The target is 6939_t:CDS:1, a protein from Glomeromycetes fungi, or possibly one domain of it.

Target sequence: MESNIGIESNTNHELREYSHDDRERPPNEIWFYNRGEAYFELSNFAEGFPILAYLPISSTNKAMIDSTCQDKWPTSEHLFQAMKFRETRPDIAEKIRHCSSARDALNLSRLHPEFIDPTWHETKLEVMEWVVKQKFTQHKVLADILLATGDKILVEHTQFDKFWGDGGNGQGNNHLGKVLMRVRSSIREARM

Starting nanobody (VHH) sequence: QVQLQQSGGGLVQAGGSLRLSCAASGRTSSIKGVGWFRQAPGKEREFVGGILLYINYTTYADSVRGRFTISRDDAKATVYLQMNSLKPEDTAVYYCATLLRRYSLTREERYVIWGQGTQVTVSS

The site is largely helical and mixes acidic target residues (E87, E122, E126, E129) with basic K62 and R86 and hydrophobic M83, V127 and W130. The starting binder, the first reference, meets it through CDR2 and CDR3. Numbering is sequential along each chain and follows no antibody scheme. All structures and binding effects here are computed, not measured.

## Design 1

The variant with Y to F at position 54, N to D at 56 and S to K at 104 shows a predicted gain in affinity. Binder Y54 only grazes the target, whereas F54 rests against target M83 and V127, which plausibly suit a ring without a hydroxyl. K104 replaces a hydrogen bond to target E126 with a salt bridge and hydrogen-bonds to the E122 backbone. Position 56 makes no lasting contact. The pose also shifts, and no single mutation can take the credit. All three carry forward in the new reference.

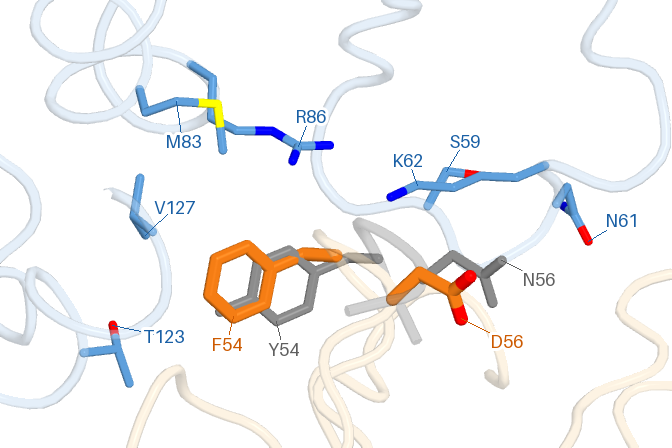
Y to F at position 54 and N to D at 56, with old side chains gray, new ones orange and target residues, including K62, M83 and V127, blue. The close-ups each come from a single predicted structure, whose polar contacts are dashed; some don't hold up in repeat predictions, and the text doesn't count them.

## Design 2

With K to R at position 32, R to D at 102 and L to I at 105, predicted binding comes out far weaker than for the reference. There, binder K32 and R102 both form salt bridges with target E87, and L105 has no stable partner. The variant cannot be placed reliably, so contacts do not explain the loss.

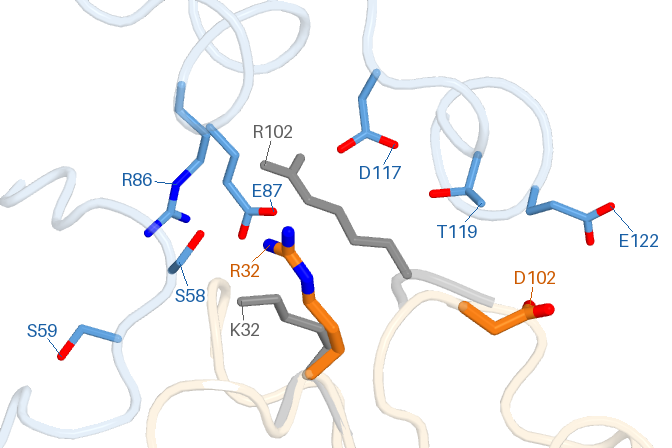
R to D at position 102 and K to R at 32, overlaid on the reference pose near target R86, E87 and D117.

## Design 3

The computed verdict on S to A at position 29, I to L at 31 and Y to R at 57 is greatly reduced binding. Binder S29 and I31 make little contact, while Y57 lies against target E126 and E129. No dependable pose emerges, but the aromatic packing may matter more than a complementary charge.

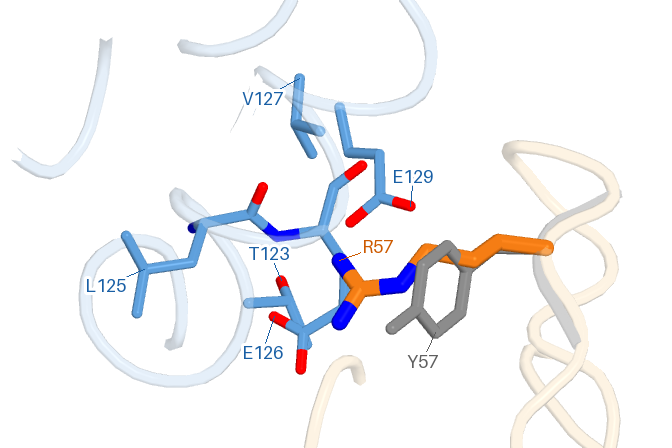
Y to R at position 57, overlaid on the reference pose near target E126 and E129.

## Design 4

Mutating K to D at position 32, I to T at 55 and R to E at 102 gives a large loss in predicted affinity, with no reliable pose. Acids replace both binder partners of target E87, and polar threonine replaces the isoleucine lying against target V127 and W130. Repulsion and poorer packing could both contribute.

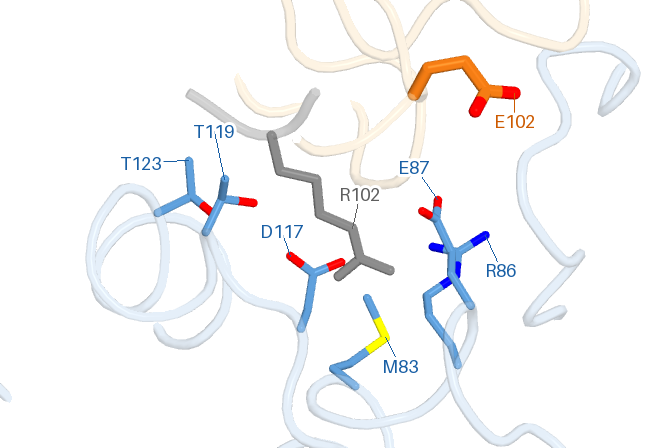
R to E at position 102, overlaid on the reference pose near target R86, E87 and D117.

## Design 5

With K to R at position 32, T to E at 58 and R to D at 102, modelled binding comes out stronger, and this design becomes the reference. Binder R32 keeps the salt bridge to target E87. D102 trades bridges to target E87 and D117 for one to R86, whose charge previously opposed R102, though both new residues still have like charges nearby. Position 58 has no stable contact. Elsewhere, binder D56 gains a bridge to target K62, and binder F54 extends its packing to target P56 and R86.

Design 2 shares the mutations at 32 and 102, so the difference lies at 58 or 105, for reasons the contacts do not reveal.

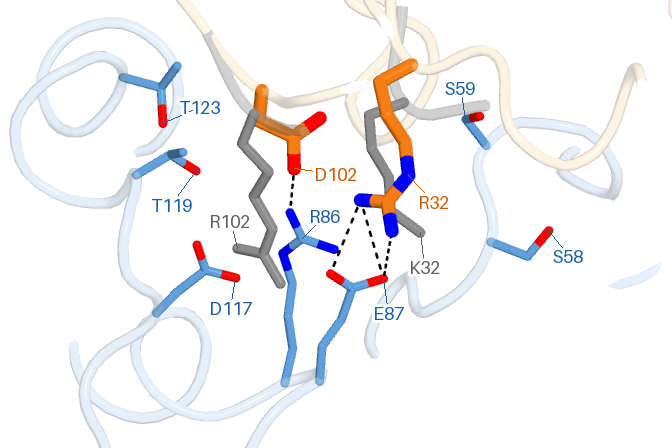
R to D at position 102 and K to R at 32, with target R86, E87 and D117.

## Design 6

The verdict on S to A at position 29, F to E at 54 and Y to Q at 57 is sharply reduced predicted binding. The binder loses aromatic packing at both 54 and 57, and its placement becomes uncertain. A carboxylate is probably costly against the nonpolar target residues M83 and V127.

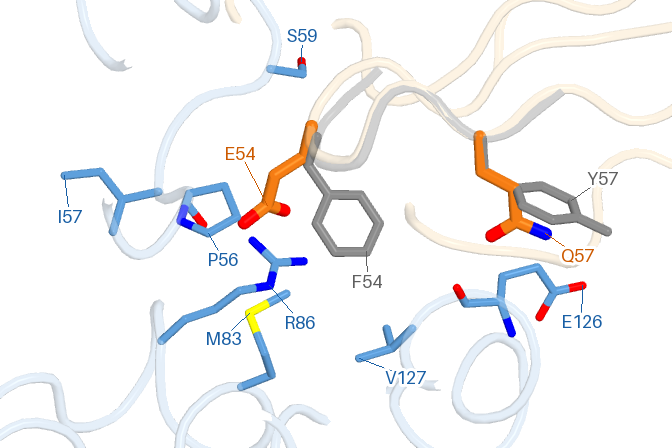
F to E at position 54 and Y to Q at 57, overlaid on the reference pose near target M83, E126 and V127.

## Design 7

The variant with K to S at position 104, R to S at 107 and E to P at 108 shows a large predicted loss in affinity and no trustworthy pose. Serines cannot reproduce the salt bridges from binder K104 and R107 to target E126 and E122. Binder E108 has no stable contact, but proline could distort the loop.

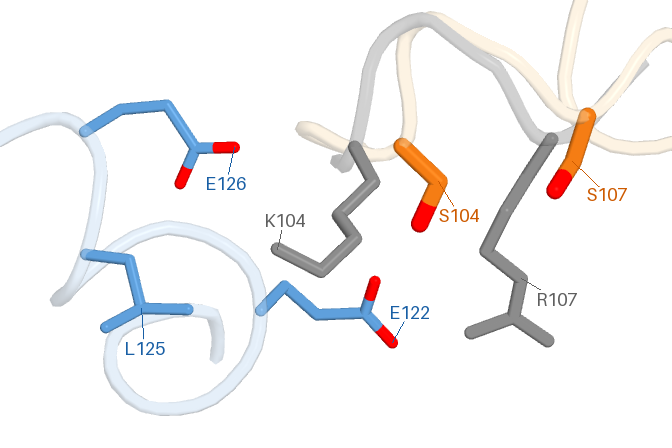
K to S at position 104 and R to S at 107, overlaid on the reference pose near target E122 and E126.

## Design 8

With S to L at position 29, Y to V at 57 and D to L at 102, computed binding is far weaker than for the reference. Leucine cannot keep the bridge from binder D102 to target R86, and valine may be too short to reach target E126. Without a reliable pose, both explanations are tentative.

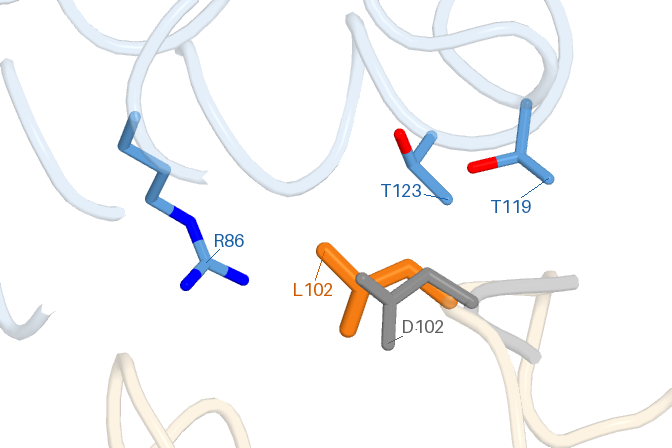
D to L at position 102, with target R86, T119 and T123.

## Design 9

The prediction for R to K at position 32, D to T at 102 and Y to L at 103 is greatly reduced binding. Binder K32 only brushes target E87, and T102 sits against target T123 instead of pairing with R86. L103 keeps contact with target E122 but loses T119. Lost charge pairing and thinner packing probably add up.

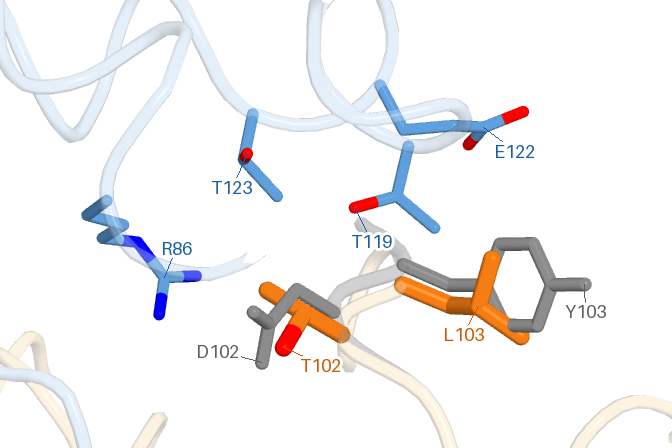
D to T at position 102 and Y to L at 103, with target R86, T119, E122 and T123.

## Design 10

Mutating S to P at position 29, R to K at 32 and D to N at 102 gives a loss in predicted affinity. Position 29 remains without stable contact, and binder K32 retains the bridge to target E87. Neutral N102 merely grazes target R86, and binder D56 loses its bridge to target K62. These missing pairs may explain the decline.

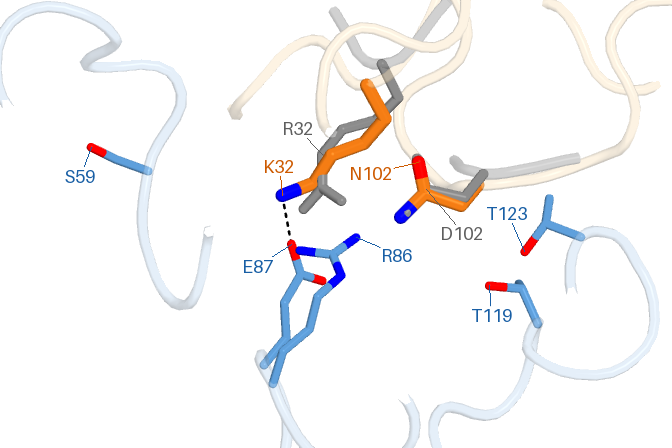
D to N at position 102 and R to K at 32, with target R86 and E87.

## Design 11

With S to Q at position 29, L to R at 52 and D to A at 56, modelled binding comes out weaker than for the reference. Binder L52 lies against target T123 and E126. R52 instead forms a salt bridge with that glutamate while binder K104 loses its own, suggesting competition for one partner. Alanine at 56 also gives up the bridge to target K62.

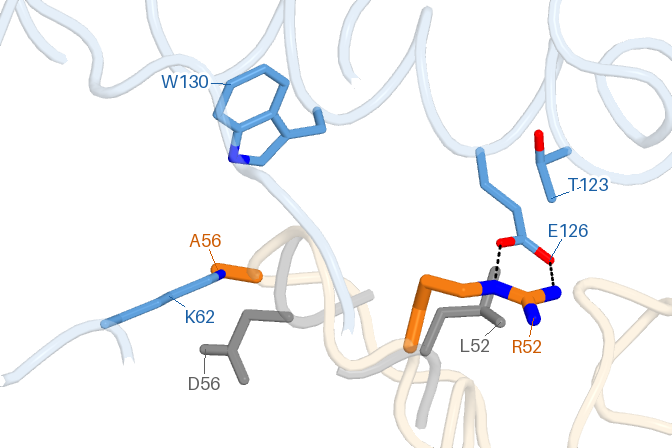
L to R at position 52 and D to A at 56, with target K62, T123, E126 and W130.

## Design 12

The computed verdict on R to H at position 32, I to K at 55 and R to Y at 110 is much reduced binding, with no credible placement. Mostly neutral histidine is probably a poorer partner for target E87, and lysine puts charge where binder I55 meets target V127 and W130. Binder R110 has little contact to lose.

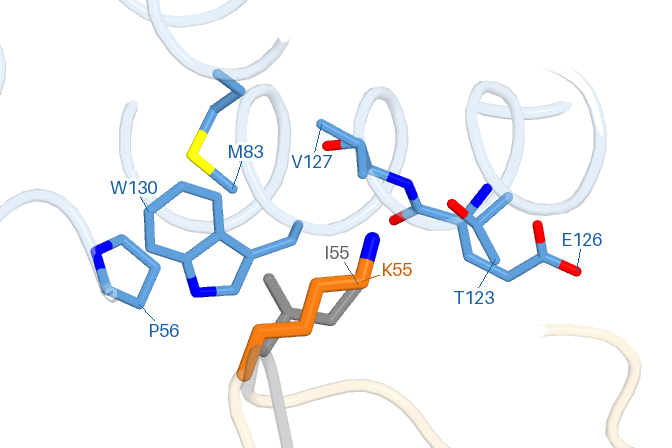
I to K at position 55, overlaid on the reference pose near target E126, V127 and W130.

## Design 13

The variant with S to F at position 29, Y to R at 57 and Y to K at 103 shows a large predicted loss in affinity. In the reference, binder Y57 rests on target E126, and Y103 on target T119 and E122. The new pose is uncertain, but positive charge again seems a poor substitute for a ring.

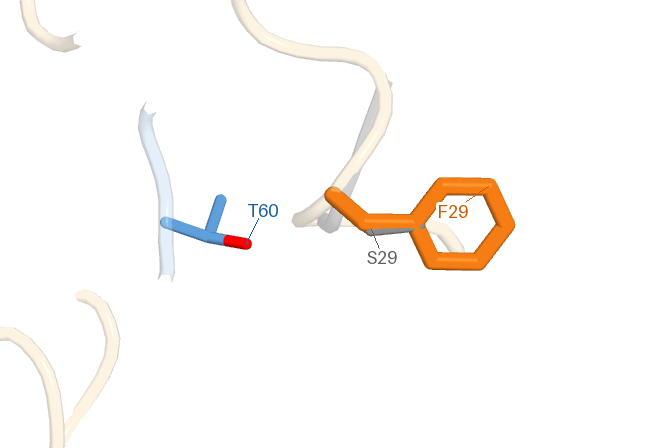
S to F at position 29, overlaid on the reference pose near target T60.

## Design 14

With R to K at position 32, F to Y at 54 and D to R at 102, predicted binding is far weaker, and no dependable pose emerges. A hydroxyl returns to the ring lying against target M83 and V127, and a positive charge replaces the partner of target R86. The starting design does adopt a pose with all three residues, so their effect probably depends on context.

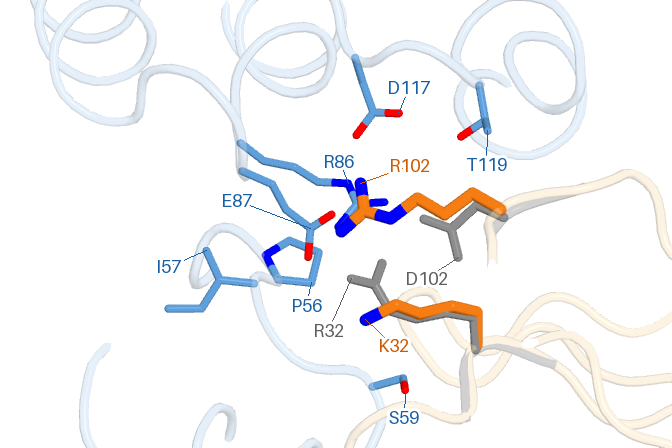
D to R at position 102 and R to K at 32, overlaid on the reference pose near target R86, E87 and D117.

## Design 15

The verdict on F to L at position 54, R to L at 101 and Y to D at 103 is greatly reduced predicted binding. Leucine offers target M83 and V127 less surface than phenylalanine. Binder R101 and Y103, both against target T119, are removed, and D103 may repel target E122. The pose is too uncertain to confirm these effects.

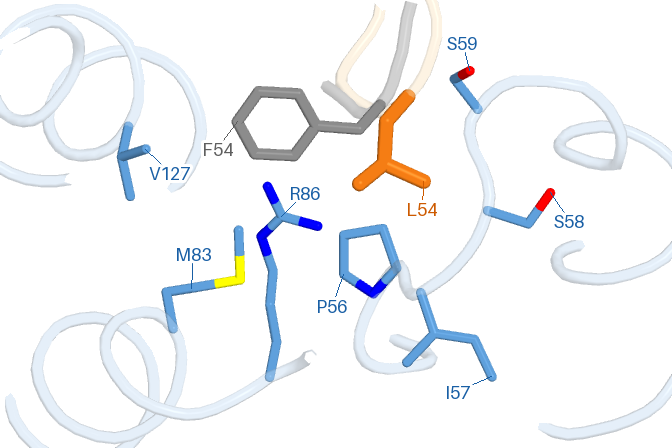
F to L at position 54, overlaid on the reference pose near target P56, M83, R86 and V127.

## Overall result

Design 5 is the best overall, with predicted binding far stronger than at the start and an interface modelled with moderate confidence. It combines R32, F54, D56, E58, D102 and K104.

Final sequence: QVQLQQSGGGLVQAGGSLRLSCAASGRTSSIRGVGWFRQAPGKEREFVGGILLFIDYETYADSVRGRFTISRDDAKATVYLQMNSLKPEDTAVYYCATLLRDYKLTREERYVIWGQGTQVTVSS

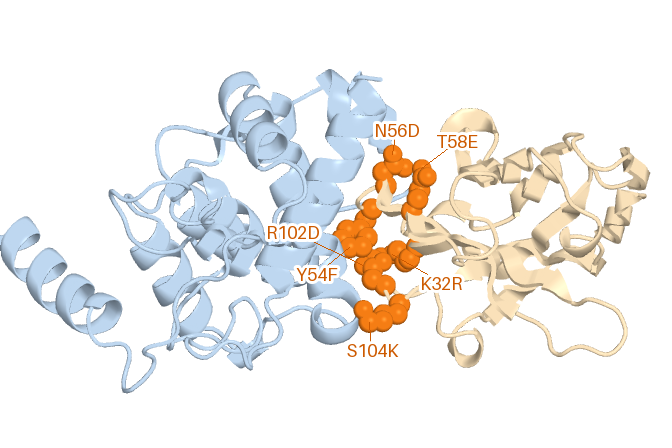
The final complex, with the target pale blue, the binder pale orange and side chains that differ from the start as orange spheres.

The predictions favor a hydrophobic center in CDR2, with binder F54 and I55 covering target P56, M83, V127 and W130, supported by packing from binder L52, Y57 and Y103. Around it they favor matched charges: binder R32, K104 and R107 pair with target E87, E126 and E122, and binder D56 and D102 with target K62 and R86, respectively.

Because the mutations come in groups, each preference is an inference. The predictions disfavor polar or charged residues at binder positions 54 and 55, loss of the rings at 57 and 103, neutral replacements for D102 or for K104 and R107 together, and an added positive charge that competes for target E126.